The target was a protein containing a 2Fe-2S ferredoxin-type domain, from an unclassified member of the Bdellovibrionales. Its binding site was a short stretch of helix and loop in which exposed hydrophobic side chains lay among polar and charged groups.

Target sequence: MPDKLHKIKILPLNKEIWIDEITDVREALLKEGIKLKSICGGYSQCGMCKVKIIEGKEFISEIKFLEKGLLGNVFHITKERLSCQLYIKGDITIEIPNN

The starting design was a minibinder of 86 residues: HHKYSRKMKKMFIERQYNNMKNFIKLVLKIKDKEAIKELEKTIKEMKEFHDEPDEDEEDEEDEKELEEMIDELEELVEEAKKALGL

This is the structural model for those sequences.
């Protein structure tokens, strides 16, 4: 049986995608052809952009120590996550930076 | 088990120390009592990361310096808790 799929609503694009619990959000966005600006400044593996959690914060994976170091503890206020470290177990809404 | 040299661990801990000091100042300015739990959790994680075995023999002076950084953060959080009435 395939695992549960969860919906990600993506702002400002107003696009919806579905993802399982073992795929990180960055991978899901790339598979759907959604471009992400690199925020890591040459961290080639990630090639990723920060996302802001708008709704569904109770369904996101726990932020880990090294991710806190990259974002800064202000992530607690800004509600930002690194999409390559982000996994979900329920429906969420995110905002991505406009290119 | 771990993939970090002592030099890298020192860099990560020092970066987090600076992040935490800056965040504590913001927490006090906006009086965000809920952020105290995040601060305490991050300190616990810093201790766990610091305590992980590393690849290198290392200078005892460096270890003492990192421990003092973590101790300072604990003191700052305790002071912030008192200032916020917790």
């Amino acid at each position: 049986m395939p695992d549960k799929l969860h919906k990600i609503k993506i702002l400002p694009l107003n696009k919806e995608i579905w993802i399982d619990e073992i795929t990180d959000v960055r991978e899901a966005l790339l598979k759907e052809g959604i471009k992400l600006k690199s925020i890591c400044g040459g961290y080639s593996q990630c090639g990723m952009c920060k996302v802001k959690i708008i709704e569904g914060k109770e369904f996101i994976s726990e932020i880990k120590f090294l991710e806190k170091g990259l974002l800064g503890n202000v992530f607690h206020i800004t509600k930002e996550r690194l999409s390559c470290q982000l996994y979900i177990k329920g429906d969420i809404t995110i905002e991505i930076p406009n290119n | 088990h771990h993939k970090y040299s002592r030099k890298m661990k020192k860099m990560f801990i020092e970066r987090q120390y600076n992040n935490m000091k800056n965040f504590i100042k913001l927490v006090l300015k906006i009086k965000d009592k809920e952020a105290i739990k995040e601060l305490e959790k991050t300190i616990k994680e810093m201790k766990e990361f610091h305590d992980e075995p590393d690849e290198d023999e290392e200078d005892e002076e460096d270890e003492k310096e990192l421990e003092e950084m973590i101790d300072e953060l604990e003191e700052l959080v305790e002071e912030a808790k008192k200032a916020l009435g917790l």

All structures here were modeled, and every effect on binding is a prediction drawn from them, with nothing measured.

On the target, Phe65, Leu66, Lys68, Gly69 and Leu70 lay in one helical segment, and a loop of Gly72, Asn73 and Val74 led to another carrying Phe75, His76 and Ile77. The binder laid two helices across this surface. Each mutant was made from the working design, the best found up to that point, and compared with it.

The first change, Phe23Asp, replaced a ring in the binder's first helix that rested against target Asn73, Val74, His76 and Ile77. The mutant ranked higher and became the working design. The aspartate stayed against Asn73 and Val74 and formed hydrogen bonds to both the backbone and the side chain of Asn73. Specific polar pairing apparently suited this loop better than broad aromatic coverage.

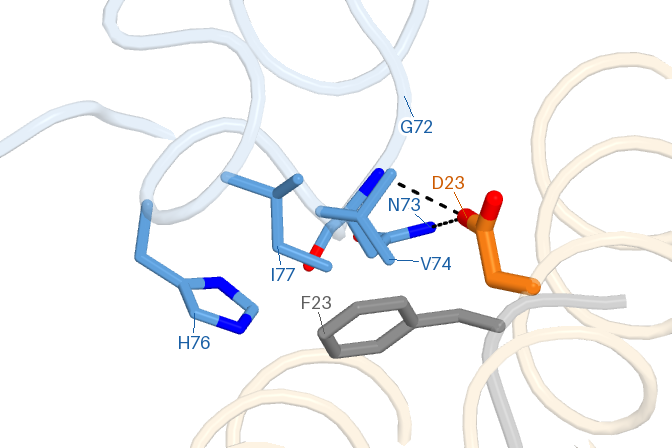
Phe23Asp beside target Gly72, Asn73, Val74, His76 and Ile77, with the old side chain in gray, the new one in orange and target residues in blue. The close-ups each come from a single predicted structure, whose polar contacts are dashed; the text follows the consensus of the predictions, so the two can differ.

In the second helix, Thr42Gly removed a side chain that hydrogen-bonded to target Lys68 and Asn73. This change was expected to hurt binding and was dropped. Glycine only grazed Asn73, and the salt bridge from binder Glu38 to Lys68 also disappeared. The missing hydroxyl was a likely cause, perhaps compounded by glycine's tendency to loosen a helix.

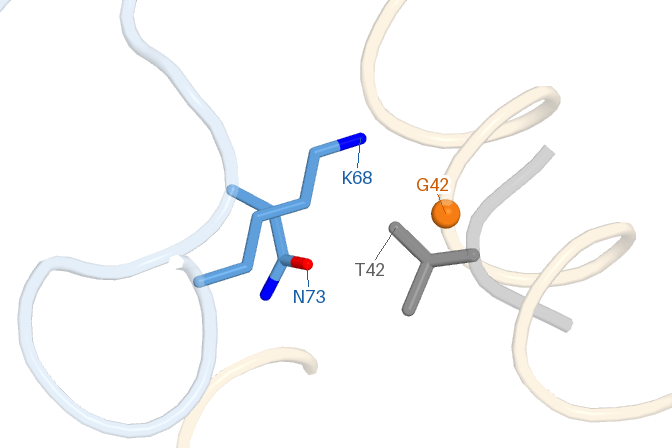
Thr42Gly with target Lys68 and Asn73.

The next mutant combined Tyr4Phe, Asp23Leu and Glu45Arg. Binder Tyr4, in a loop, skimmed target Leu66, and Asp23 held Asn73. Glu45, in the second helix, lay against target Phe65 and paired with Lys68, although it was close to the like charge of Glu62. The combination ranked far lower, and the binder could not be placed reliably on the target. Leucine cannot make aspartate's side-chain hydrogen bonds, and arginine would bring positive charge toward Lys68, but neither effect was isolated.

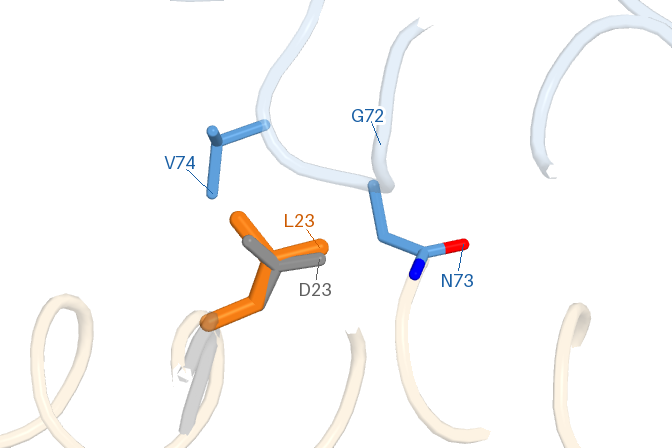
Asp23Leu near target Gly72, Asn73 and Val74, with the mutant laid onto the earlier design's pose.

Met8Gln altered a first-helix residue that had no persistent contact with the target. The ranking was essentially unchanged, and methionine stayed. Glutamine found no lasting partner either, which probably explains why the added polarity mattered so little.

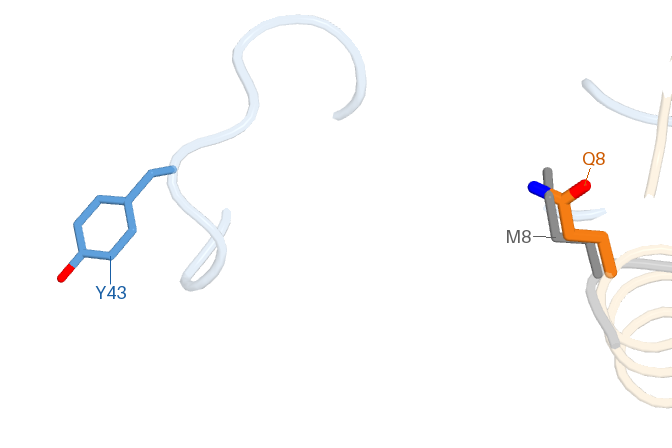
Met8Gln shown with target Tyr43.

Farther along that helix, Leu26Phe enlarged a side chain that leaned on target Val74. It was expected to help and was carried forward. The ring met the same valine, while binder Glu38 came against target His76, and hydrogen bonds from binder Asp32 to His76 and from Thr42 to Lys68 were lost. Fuller coverage of the hydrophobic valine may have outweighed those losses.

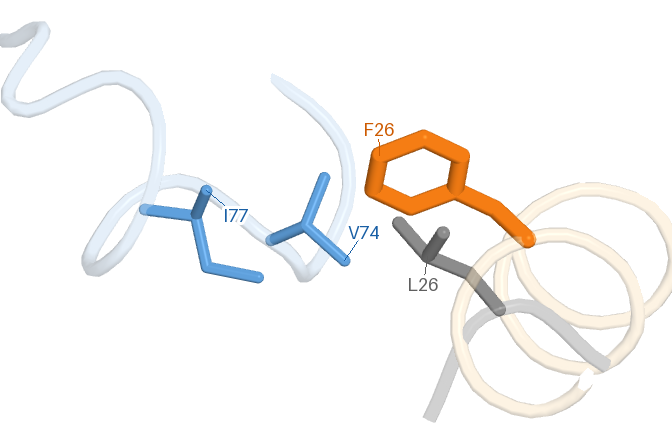
Leu26Phe beside target Val74 and Ile77.

Leu39Ile moved the branch point of a second-helix side chain that only brushed target Asn73. The mutant ranked lower, so leucine remained. Isoleucine touched Asn73 just as lightly, and binder Thr42 even gained contacts with target Phe65 and Lys68. The contacts therefore did not explain the result.

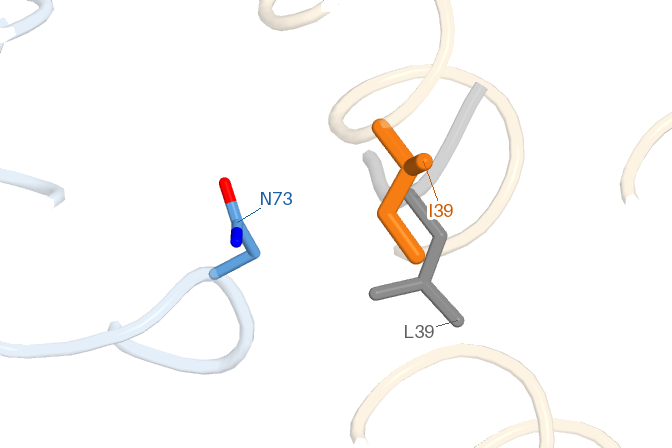
Leu39Ile next to target Asn73.

Gln16His changed a first-helix residue that lay over target Phe65, Lys68 and Gly69 and hydrogen-bonded to Asn73. This mutant ranked higher and took over as the working design. Histidine kept the packing but directed its hydrogen bonds to the backbone of Phe65 and Gly69, and binder Thr42 recovered its bond to Lys68. A rigid ring with polar nitrogens plausibly fitted well where the target's glycine left the main chain accessible.

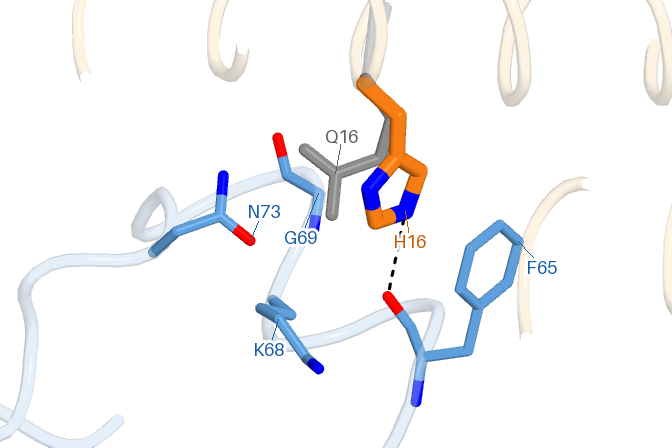
Gln16His among target Phe65, Lys68, Gly69 and Asn73.

Phe12Ile, Asn19Thr and Leu39Pro were introduced together. In the first helix, Phe12 rested on target Leu66, and Asn19 bonded to the Gly69 backbone and touched Gly72; in the second, Leu39 now sat against Asn73. The set was expected to help, and all three changes were kept. Ile12 reached Phe65 as well as Leu66, Thr19 preserved the backbone bond, and Pro39 stayed against Asn73. Binder Ile30 also regained target Ile77, while the salt bridge between binder Lys41 and target Glu62 was lost. Better overall packing was a possible reason, though no single change could be credited. Proline, which often disrupts helices, was at least tolerated in this company.

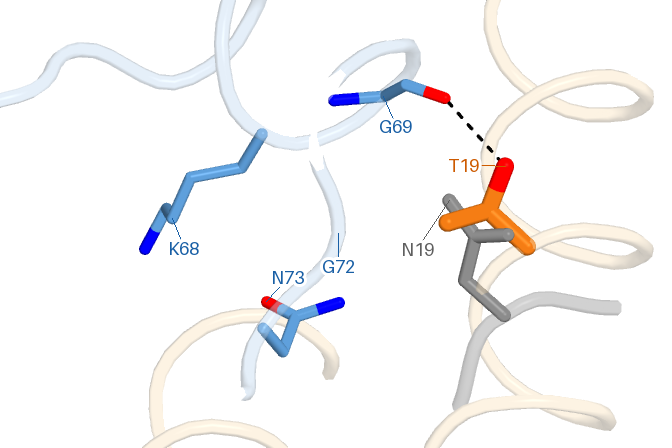
Asn19Thr with target Lys68, Gly69, Gly72 and Asn73.

Glu38Val replaced a second-helix glutamate that formed a salt bridge with target Lys68, hydrogen-bonded to His76 and touched Asn73 and Phe75. It ranked lower and was set aside. Valine still contacted Asn73, Phe75 and His76 but could supply neither polar interaction, suggesting that the carboxylate offered something packing alone could not replace.

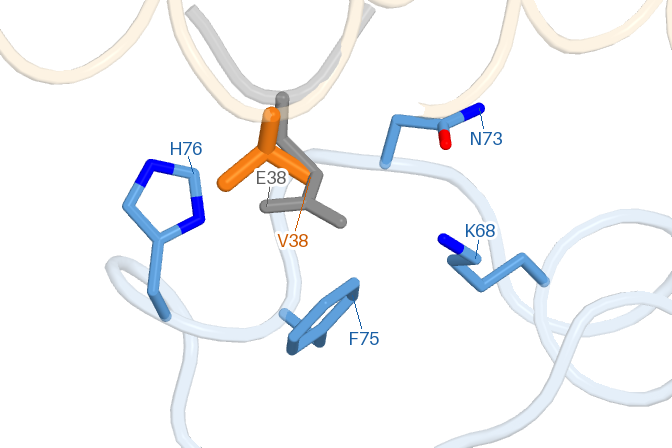
Glu38Val facing target Lys68, Asn73, Phe75 and His76.

Another mutant carried Tyr4Phe, Ile12Arg and Glu45Met. Beforehand, Tyr4 had made glancing contact with target Leu66, Ile12 had covered Phe65 and Leu66, and Glu45 had met Phe65 while pairing with Lys68. The mutant ranked far below the working design. Phe4 had no lasting contact, Arg12 kept only Leu66, and Met45 touched Phe65 and Lys68 without a salt bridge. Placing a charge on a hydrophobic patch and removing one opposite the lysine could both have contributed.

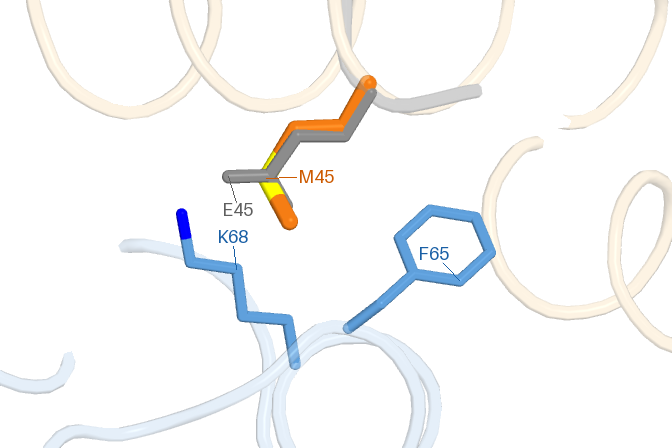
Glu45Met beside target Phe65 and Lys68.

Arg15Trp, Glu38Leu and Phe49Tyr spanned both helices. Arg15 had lain along target Gly69 and Leu70, Glu38 had made its polar links to Lys68 and His76, and Phe49 had rested on Phe65. Together the changes were expected to hurt greatly and were not kept. Trp15 retained only Leu70, Leu38 touched Asn73 and His76 without the polar links, and Tyr49 remained on Phe65. The loss of the carboxylate echoed Glu38Val, although the other changes may have deepened the fall.

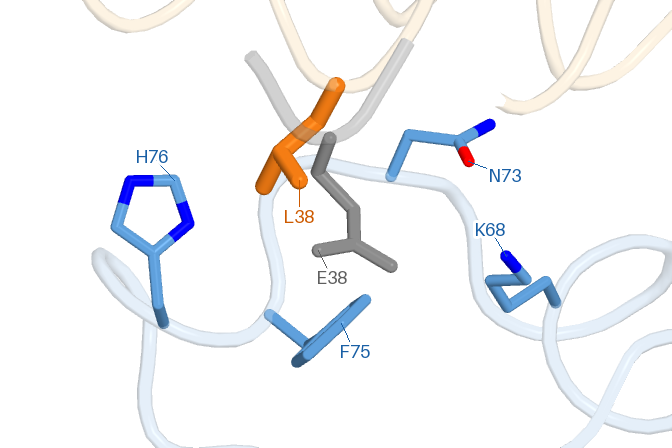
Glu38Leu with target Lys68, Asn73, Phe75 and His76.

Arg15Leu, made alone, shortened and neutralized the first-helix side chain lying along target Gly69 and Leu70. The mutant ranked about level with the working design, which kept its arginine. Leucine touched the same residues, so arginine was probably contributing through its hydrocarbon stem more than its charge.

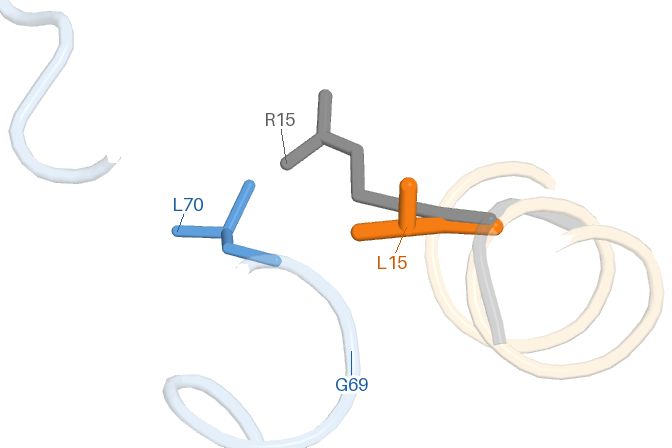
Arg15Leu against target Gly69 and Leu70.

Met20Tyr, Phe26Trp and Glu45Met came next. In the first helix, Met20 touched target Asn73 and Phe26 by now spanned Val74 and Ile77, while Glu45 still engaged Phe65 and Lys68. The ranking fell steeply, and no dependable binding arrangement emerged. The larger rings may have crowded the target's loop, and methionine could not form the salt bridge, but their separate effects remained unknown.

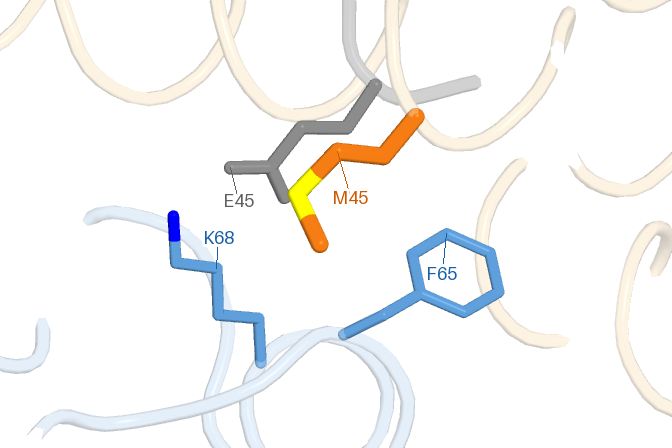
Glu45Met shown with target Phe65 and Lys68.

Ile12Met, His16Ile and Asp32Ser formed a further combination. Ile12 covered target Phe65 and Leu66, His16 bonded to the Phe65 backbone while touching Lys68 and Gly69, and Asp32, in the loop between the binder's helices, just reached Ile77. This mutant ranked much lower. Met12 lost Phe65, Ile16 touched Phe65 and Gly69 without a hydrogen bond, and Ser32 had no stable partner. A poorer fit around Phe65 was a reasonable explanation, though the loop change could also have mattered.

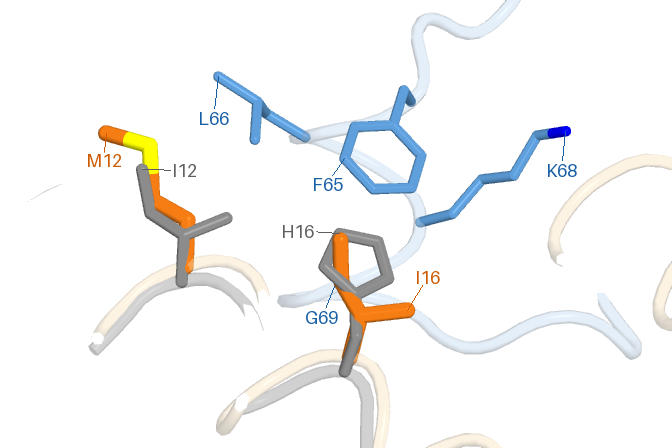
His16Ile and Ile12Met over target Phe65, Leu66, Lys68 and Gly69.

His16Tyr, Asp23Ser and Glu38Gln exchanged polar side chains for other polar ones. The originals engaged, respectively, the target's Phe65 backbone, Asn73, and Lys68 together with His76. The changes were expected to hurt severely, and the modeled placement was too uncertain for new contacts to be read. Polarity alone seemed insufficient, presumably because reach, geometry or charge mattered at one or more of these positions.

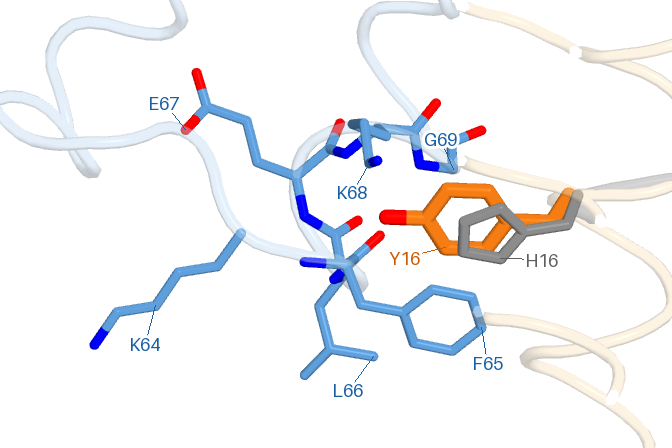
His16Tyr near target Lys64, Phe65, Leu66, Glu67, Lys68 and Gly69, with the mutant laid onto the earlier design's pose.

Asp32Tyr put an aromatic ring in the binder's connecting loop, where aspartate made only slight contact with target Ile77. The mutant ranked far lower and was discarded. Tyrosine made no sustained contact, but the interface shifted around it. Binder Glu34 gained a backbone hydrogen bond with target His76, and Ile36 and Lys37 engaged Asn73, while Met20 and Asp23 lost contacts with that asparagine. Asp32 may thus have helped indirectly, by supporting a loop shape that positioned the helices.

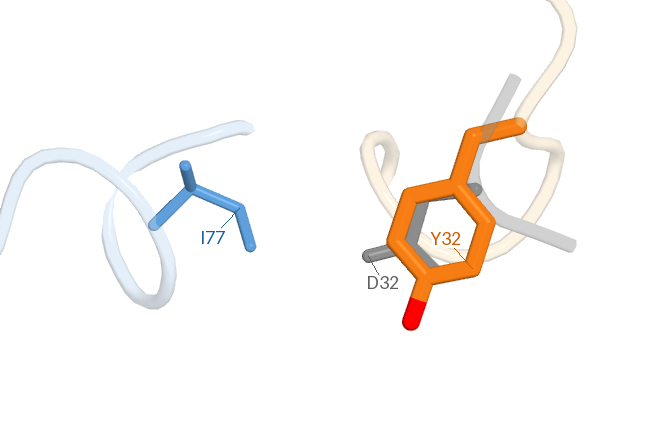
Asp32Tyr shown with target Ile77.

The best design overall was the one completed by Phe12Ile, Asn19Thr and Leu39Pro, on top of Phe23Asp, Leu26Phe and Gln16His. It ranked far higher than the start, and its interface was predicted with confidence.

Final sequence: HHKYSRKMKKMIIERHYNTMKNDIKFVLKIKDKEAIKEPEKTIKEMKEFHDEPDEDEEDEEDEKELEEMIDELEELVEEAKKALGL

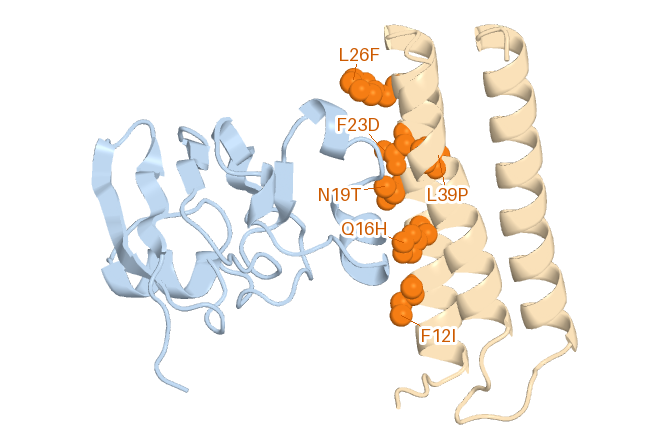
The whole final complex, with the target in pale blue, the binder in pale orange and side chains that differ from the start as orange spheres.

For this target, the predictions favored a binder with hydrophobic contacts at both ends of the site and well-placed polar groups between them. At one end, binder Ile12, Met46 and Phe49 gathered around target Phe65, with Ile12 also covering Leu66, and either arginine or leucine served at position 15. At the other, binder Phe26, Ile30 and Ala35 covered the patch formed by Val74 and Ile77, with phenylalanine preferred to leucine at position 26. In the middle, the favored design used His16 and Thr19 to hydrogen-bond to the target's backbone, Asp23 and Thr42 to hold Asn73, and Glu38 and Glu45 to pair with Lys68, although Thr19 and Glu45 were never tested by a single change. The predictions argued against stripping the polar groups from positions 38 and 42, against isoleucine at 39, and against combinations that disturbed the central hydrogen bonds and salt bridges. They also favored keeping aspartate over tyrosine at loop position 32, even though that residue hardly met the target.